Student: The target is a glutaredoxin, a small redox protein, from an Acidobacteriota bacterium. Which site does our nanobody cover?

Target sequence: MSSELKQQVEDLIVNNPVHVFMKGTPEWPQCGFSKATCDALRSIDVQFTATNVLEDLDDYRATLLDVAAWPTIPQVFIGGDFVGGCDIVLEMLRNGELEEKIGALTEE

Starting nanobody, numbered sequentially along its chain: EVQLVESGGGLVQAGGSLRLSCVASGIIGKYNTLAWYRQPPGNERDWVATIDLLQSFYADSVKGRFTVSRDNAKNTLYLQMNSLEPEDTATYYCWDNKRKIWGQGTLVTVSS

Predicted complex (target, then binder):
Amino acid sequence: MSSELKQQVEDLIVNNPVHVFMKGTPEWPQCGFSKATCDALRSIDVQFTATNVLEDLDDYRATLLDVAAWPTIPQVFIGGDFVGGCDIVLEMLRNGELEEKIGALTEE
Amino acid sequence: EVQLVESGGGLVQAGGSLRLSCVASGIIGKYNTLAWYRQPPGNERDWVATIDLLQSFYADSVKGRFTVSRDNAKNTLYLQMNSLEPEDTATYYCWDNKRKIWGQGTLVTVSS
């Protein structure tokens, strides 16, 4: 794991209100968990940014394990906070807490 | 400020079992990701297990032998360690990912 990649990951987390580390892109997801995560965010009209970790998978996995203590992809960050992977995002969608977490990013 | 305190470490023979506890001095939210790490003598801290609301994950070296669990009513994280091996000898730390805090650690020594 390079210190440069860790800094880039931390910058993405801090500088983007909703950021998803995923396999593939939101337009072309490369795994079902990554696709389901994007679909969940779209279902409540959330704008988000994404990083395709397949371009350097081993380094991204090691870096994200170090940053979030989470060994799998996708990983979702909202307001700089690690929220979880696909299963947590889907649970929060089902119970309305995803909308609440996103709503907390605004002044309302 | 919230503190994490590990306990339950000690000396055990290979093949034995221990249960570690990590008690938080404040409320741990249900969505907090919590983890166990360990630091073998003279080595770097290694990831052991992670738990969130729905799932748990394990390092390959402990899979099938260790079980992480949590009791949110008690603000407590547990690590059940079975079939212990000398290579499991380490100081074990709990980690709260939301607060970015470590416990002080509990020493586990596994004799052959």

Tutor: The site spans the target's loop around Trp70 and Pro71, a strand carrying Phe82, and helices bearing Ala68, Ile88 and Met92, with acidic Asp81, Asp87 and Glu97 alongside. All structures and binding outcomes here are computed, with no experimental support. Each design mutates the reference, meaning the best nanobody so far.

Student: What happens with p.Phe57Tyr in CDR2 and p.Trp95Met in CDR3?

Tutor: Computed binding goes down sharply, and no reliable bound arrangement emerges. Binder Phe57 normally rests on target Trp70, Pro71 and Thr72, while binder Trp95 only grazes target Ala69. Either mutation could be responsible.

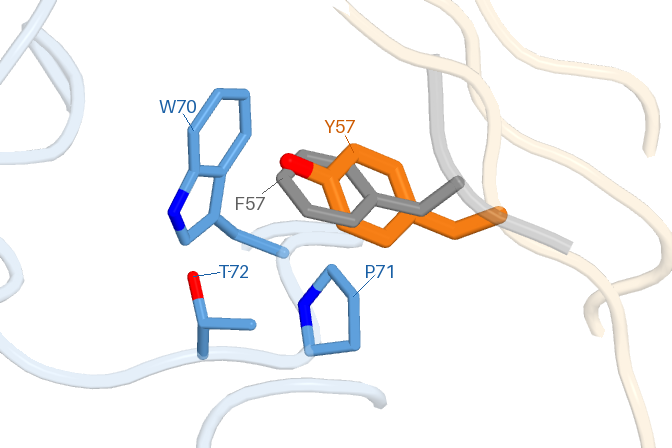
Mutation p.Phe57Tyr is shown with the old side chain gray, the new one orange, and target Trp70, Pro71 and Thr72 blue. Each close-up shows one of several predicted models, with close polar atoms joined by dashes; a bond that most other predictions lack is treated as absent in the text.

Student: And p.Tyr31Trp in CDR1, with p.Asp52Glu and p.Leu53Asp in CDR2?

Tutor: That design is predicted to bind far worse and cannot be placed with confidence. All three original residues touch target Ile88, though Leu53 only just. Extra negative charge near an acidic surface may contribute, but the effects are inseparable.

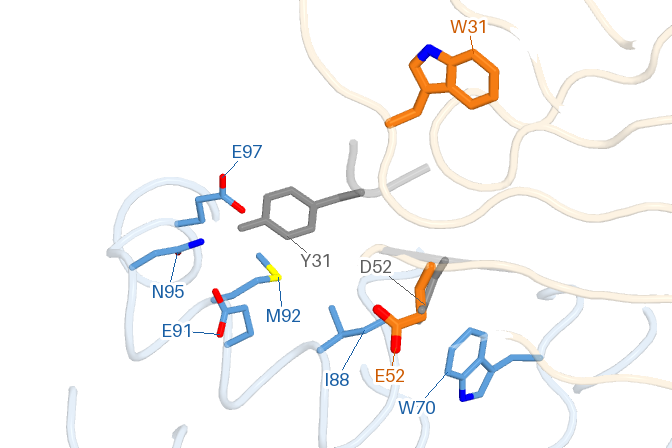
Mutations p.Tyr31Trp and p.Asp52Glu appear with target Trp70, Ile88 and Glu97.

Student: What about p.Thr33Asp, p.Leu53Gly and p.Lys100Arg, one in each CDR?

Tutor: They are computed to be very unfavorable, leaving the binding geometry uncertain. In the reference, Thr33 lies against target Trp70 and Phe82, and binder Lys100 hydrogen-bonds to the backbone of target Val67. Burying aspartate beside those rings is one plausible cost.

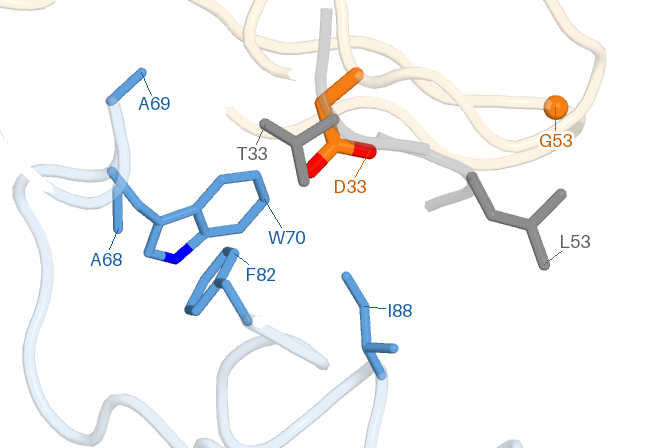
Mutations p.Thr33Asp and p.Leu53Gly appear with target Trp70, Phe82 and Ile88.

Student: How does p.Asn97Val in CDR3 fare?

Tutor: It is predicted to boost binding greatly, and this design becomes the reference. Asparagine touches target Ala68 and hydrogen-bonds to its backbone. Valine gives up that bond, keeps the contact and adds target Phe82. A compact hydrophobic group apparently suits this nonpolar spot better than an amide.

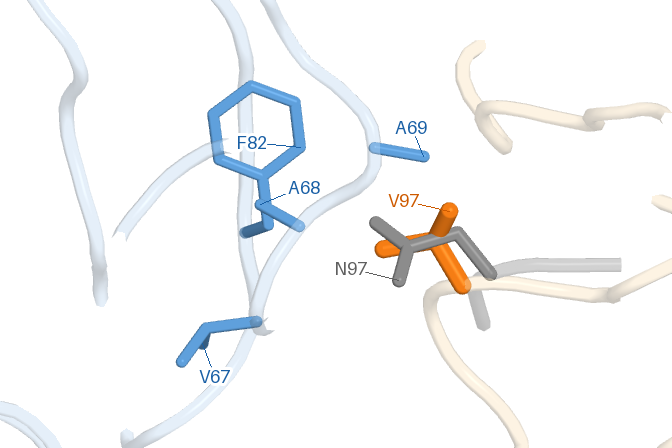
Target Ala68 and Phe82 are drawn beside p.Asn97Val.

Student: What do p.Asp52Asn and p.Phe57Val do?

Tutor: Computed binding goes up, so both carry forward. Binder position 52 still meets target Trp70 and Ile88, now without a charge. Valine keeps target Trp70 and Pro71 but loses Thr72. Binder Thr33 also leaves target Trp70, and binder Gln55 loses its hydrogen bond to target Asp87, so the contacts don't explain the gain.

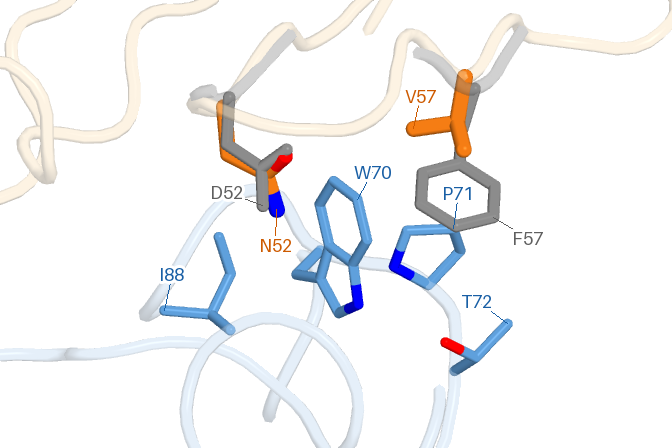
Mutations p.Phe57Val and p.Asp52Asn appear with target Trp70, Pro71, Thr72 and Ile88.

Student: And p.Tyr31His with p.Leu54Arg?

Tutor: They are predicted to destabilize the complex severely. Binder Tyr31 nestles against target Ile88, Met92 and Glu97, hydrogen-bonding to Asn95 and Glu97, whereas histidine hardly reaches the surface. In CDR2, arginine trades leucine's contacts with target Asp87 and Ile88 for Glu91. Both surrender hydrophobic packing, a likely cost.

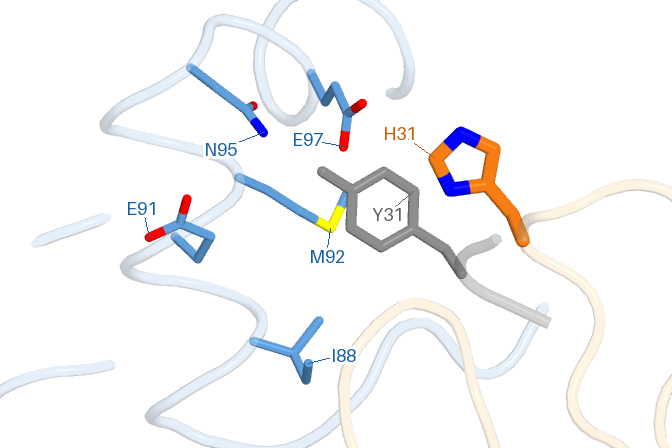
Target Ile88, Met92, Asn95 and Glu97 are drawn around p.Tyr31His.

Student: What about p.Gln55Phe in CDR2?

Tutor: Computed binding falls steeply. Glutamine lies against target Trp70, while phenylalanine sits against target Asp87, where a nonpolar ring is probably a poor partner for the carboxylate. Binder framework residue Tyr37 also loses contact with target Ala69.

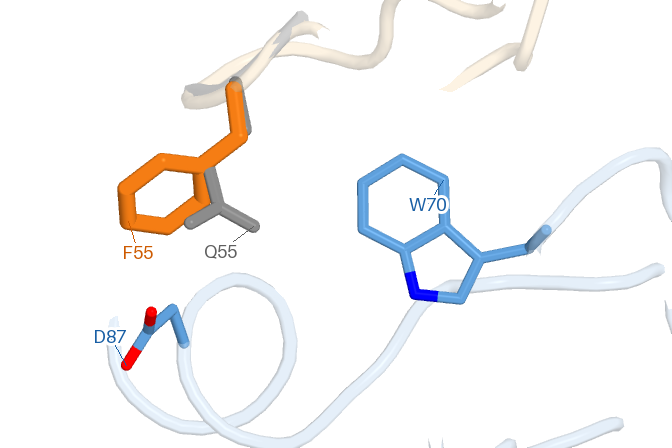
Mutation p.Gln55Phe appears with target Trp70 and Asp87.

Student: Suppose we combine p.Tyr31Thr and p.Val57Ile?

Tutor: The pair is computed to be strongly unfavorable. Isoleucine retains valine's contacts with target Trp70 and Pro71, but threonine merely brushes target Glu97. Losing tyrosine's network is the likelier cause.

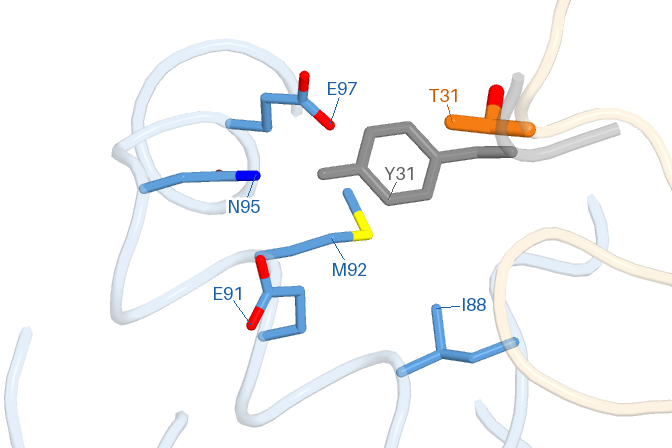
Mutation p.Tyr31Thr appears with target Ile88, Met92 and Glu97.

Student: What comes of p.Thr33Ile, p.Asn52Asp and p.Gln55Arg?

Tutor: They are predicted to stabilize the complex, giving a new reference. Arginine keeps glutamine's contact with target Trp70, adding a hydrogen bond to Thr72 and a salt bridge with Asp87. That may offset placing the restored binder Asp52 near the same acid. Isoleucine touches target Phe82, as threonine does. No single mutation can be given the credit.

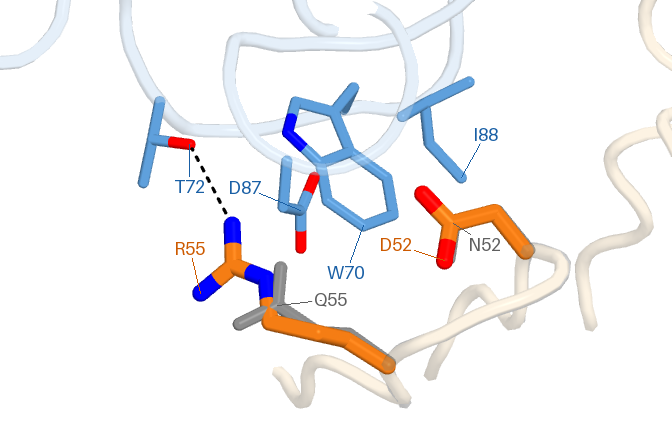
Mutations p.Asn52Asp and p.Gln55Arg appear with target Trp70, Thr72, Asp87 and Ile88.

Student: And p.Tyr31Asn alone?

Tutor: It is predicted to diminish binding greatly. Asparagine still hydrogen-bonds to target Glu97, but loses the bond to Asn95 and the packing against Ile88 and Met92. One polar link seems no substitute for the ring and its hydroxyl.

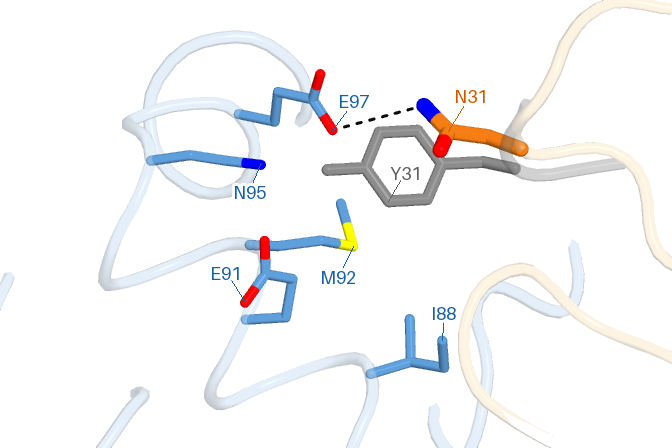
Target Ile88, Met92, Asn95 and Glu97 are drawn around p.Tyr31Asn.

Student: How about p.Ile33Tyr with p.Val97Trp?

Tutor: Computed binding drops heavily, with no dependable model of the complex. Both original side chains lean on target Phe82, so two bulky rings may overcrowd that space.

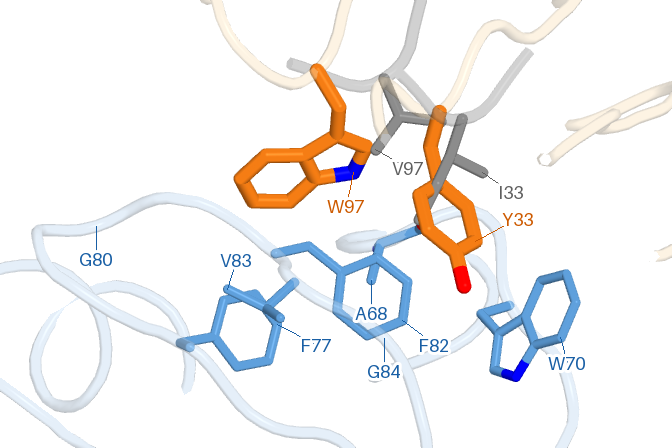
Mutations p.Val97Trp and p.Ile33Tyr appear with target Ala68, Trp70 and Phe82.

Student: What of p.Thr50Gly in CDR2 and p.Lys98Tyr in CDR3?

Tutor: This design is predicted to bind much worse. Glycine loses threonine's hydrogen bond to the backbone of target Ala69 and scarcely meets Trp70. Tyrosine touches target Asp81 but cannot replace lysine's salt bridge. Binder Val97 also loses its packing, and new contacts from binder Ile33 and Trp47 apparently don't compensate.

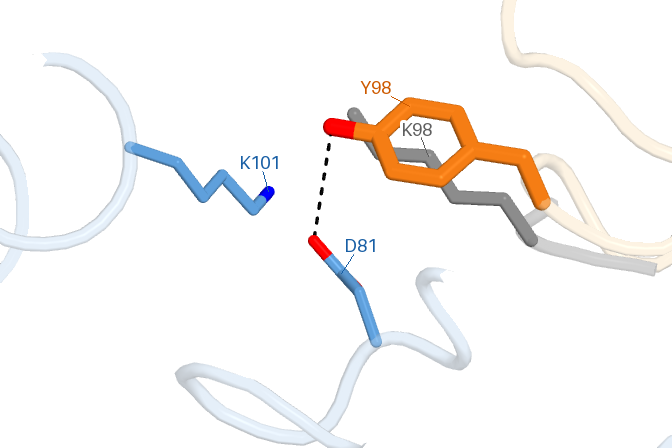
Mutation p.Lys98Tyr appears with target Asp81 and Lys101.

Student: And p.Tyr31Leu, p.Ile33Val and p.Leu54Phe together?

Tutor: They are computed to be highly unfavorable. Valine keeps target Phe82 and phenylalanine adds target Glu91, but leucine exchanges tyrosine's whole network for a contact with that same glutamate. Binder Lys30 and Arg55 lose their salt bridges too, which probably adds to the cost.

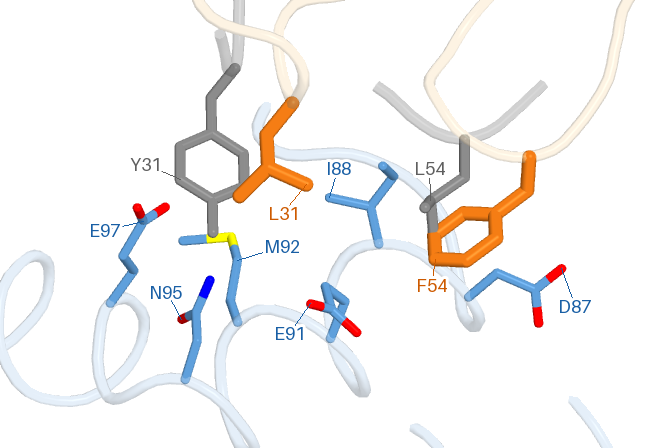
Mutations p.Tyr31Leu and p.Leu54Phe appear with target Asp87, Ile88, Glu91 and Glu97.

Student: What happens with p.Arg55Ser, p.Val57His and p.Val97Arg?

Tutor: Predicted binding plunges, and the nanobody's placement becomes uncertain. Serine cannot form arginine's salt bridge with target Asp87, and the new arginine brings charge to the nonpolar spot by target Ala68 and Phe82. Either could matter, as could the histidine.

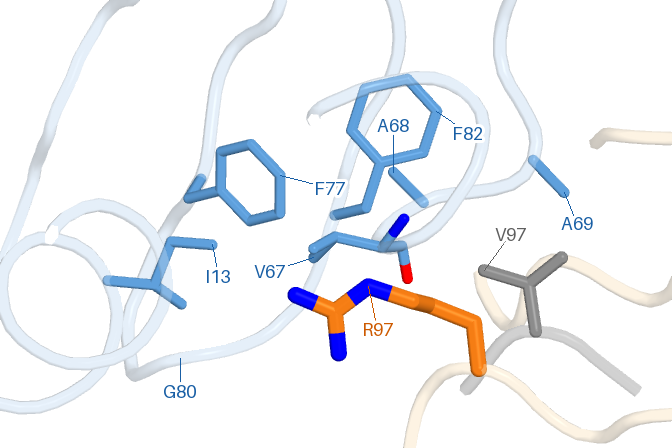
Target Ala68, Phe77 and Phe82 are drawn beside p.Val97Arg.

Student: How does p.Tyr31Arg do?

Tutor: It is predicted to destabilize the complex markedly. Arginine forms a salt bridge with target Glu97, but tyrosine's packing disappears and binder Lys30 loses its own bridge to that glutamate. The new ion pair seems merely to replace an existing one.

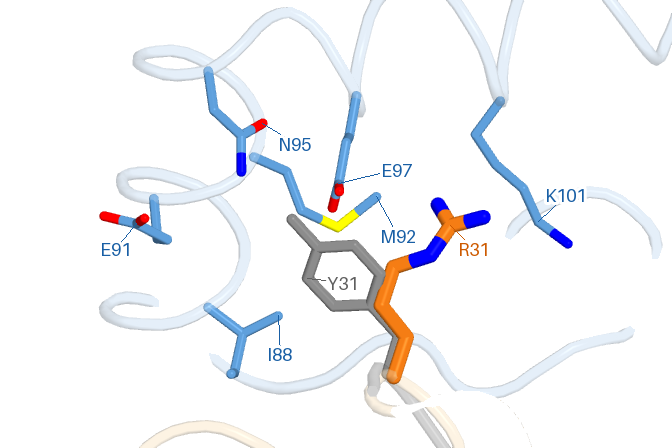
Mutation p.Tyr31Arg appears with target Ile88, Met92, Glu97 and Lys101.

Student: What about p.Arg55Gln with p.Val57Tyr?

Tutor: The design is predicted to bind far worse, and no trustworthy bound structure results. Glutamine lacks the charge that pairs binder Arg55 with target Asp87, and tyrosine may fit awkwardly where valine meets target Trp70 and Pro71. Size alone is a doubtful explanation, since the starting nanobody accommodates phenylalanine there.

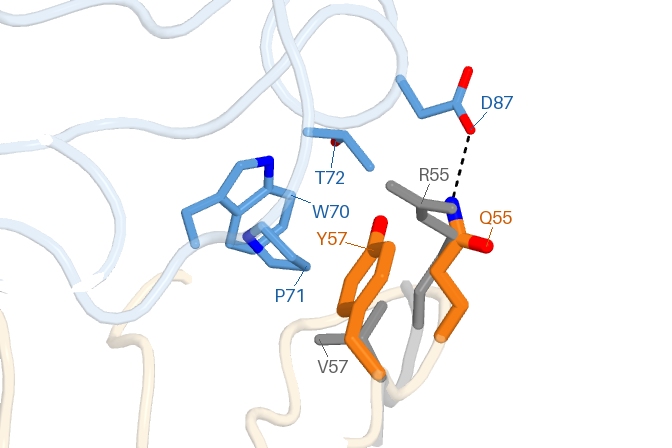
Mutations p.Val57Tyr and p.Arg55Gln appear with target Trp70, Pro71, Thr72 and Asp87.

Student: And p.Lys30Ser in CDR1?

Tutor: Computed binding goes far down. Lysine's salt bridge with target Glu97 vanishes, and serine finds no lasting contact. As this is the only mutation, it suggests that the long, positive side chain matters.

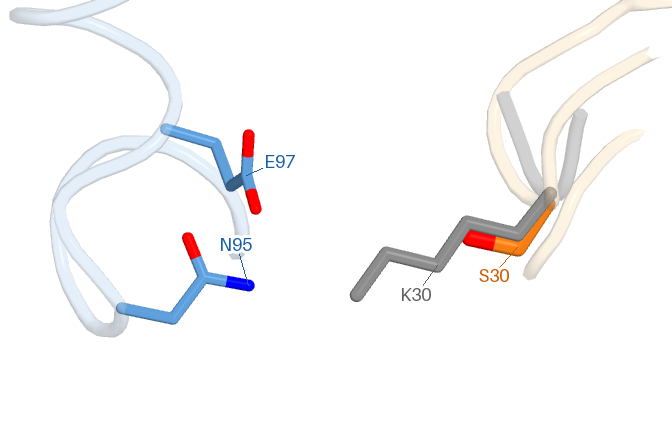
Mutation p.Lys30Ser appears with target Asn95 and Glu97.

Student: How do p.Tyr31Trp and p.Val57Arg fare together?

Tutor: They are predicted to diminish binding severely. Tryptophan keeps tyrosine's packing and its hydrogen bond to target Glu97, and adds contact with Glu91, but loses the bond to Asn95. Arginine still meets target Trp70 and Pro71, while binder Arg55 slips off that tryptophan and binder Thr50 loses its packing against target Ala69. The missing hydrogen bond or the disturbed CDR2 contacts could account for the loss.

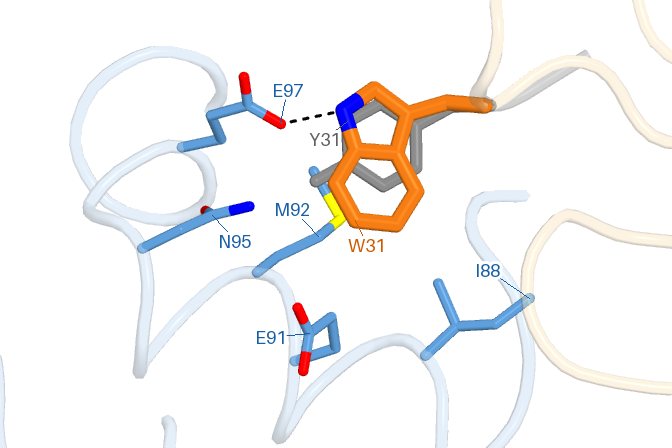
Target Ile88, Glu91, Met92, Asn95 and Glu97 are drawn around p.Tyr31Trp.

Student: What comes of p.Leu54Arg with p.Trp95Ile?

Tutor: The pair is computed to be very unfavorable, with no convincing placement on the target. Binder Leu54 rests against target Asp87 and Ile88, and arginine may forfeit that packing despite the acids nearby. Binder Trp95 makes little target contact but might support the nanobody's own structure, so the cause stays open.

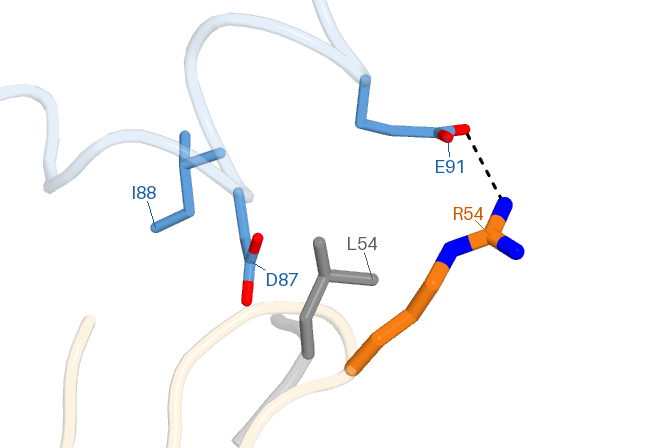
Mutation p.Leu54Arg appears with target Asp87, Ile88 and Glu91.

Student: Which design is best overall?

Tutor: It is the one carrying p.Thr33Ile, p.Gln55Arg, p.Phe57Val and p.Asn97Val, with position 52 back at its original aspartate. It is predicted to bind far better than the starting nanobody, and its interface is modelled with confidence.

Final nanobody: EVQLVESGGGLVQAGGSLRLSCVASGIIGKYNILAWYRQPPGNERDWVATIDLLRSVYADSVKGRFTVSRDNAKNTLYLQMNSLEPEDTATYYCWDVKRKIWGQGTLVTVSS

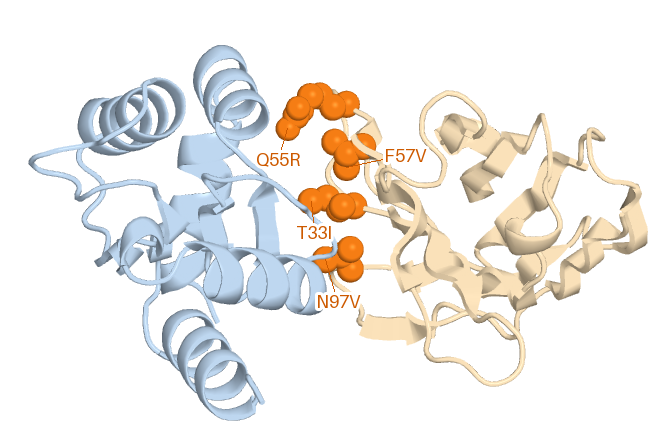
The final complex is shown with the target pale blue, the binder pale orange, and the side chains that differ from the start as orange spheres.

Student: So what does this target want from a binder?

Tutor: The predictions favor snug hydrophobic packing, flanked by positive charges that meet the target's acids. Binder Tyr31 stands out, laying its ring against target Ile88 and Met92 while hydrogen-bonding to Asn95 and Glu97; every design replacing it is predicted to bind far worse. Valine at binder position 97, against target Ala68 and Phe82, is the one gain traceable to a single mutation. Binder Ile33, Leu54 and Val57 supply further aliphatic packing, and Thr50 bonds to the target's backbone, though the evidence for these comes from combined mutations.

For charge, the predictions favor binder Lys30 facing target Glu97, binder Arg55 facing target Asp87, and binder Lys98 facing target Asp81, with the clearest support for Lys30. They argue against removing those salt bridges or putting phenylalanine at binder position 55 and, less certainly, against bulky or charged side chains at binder positions 33 and 97.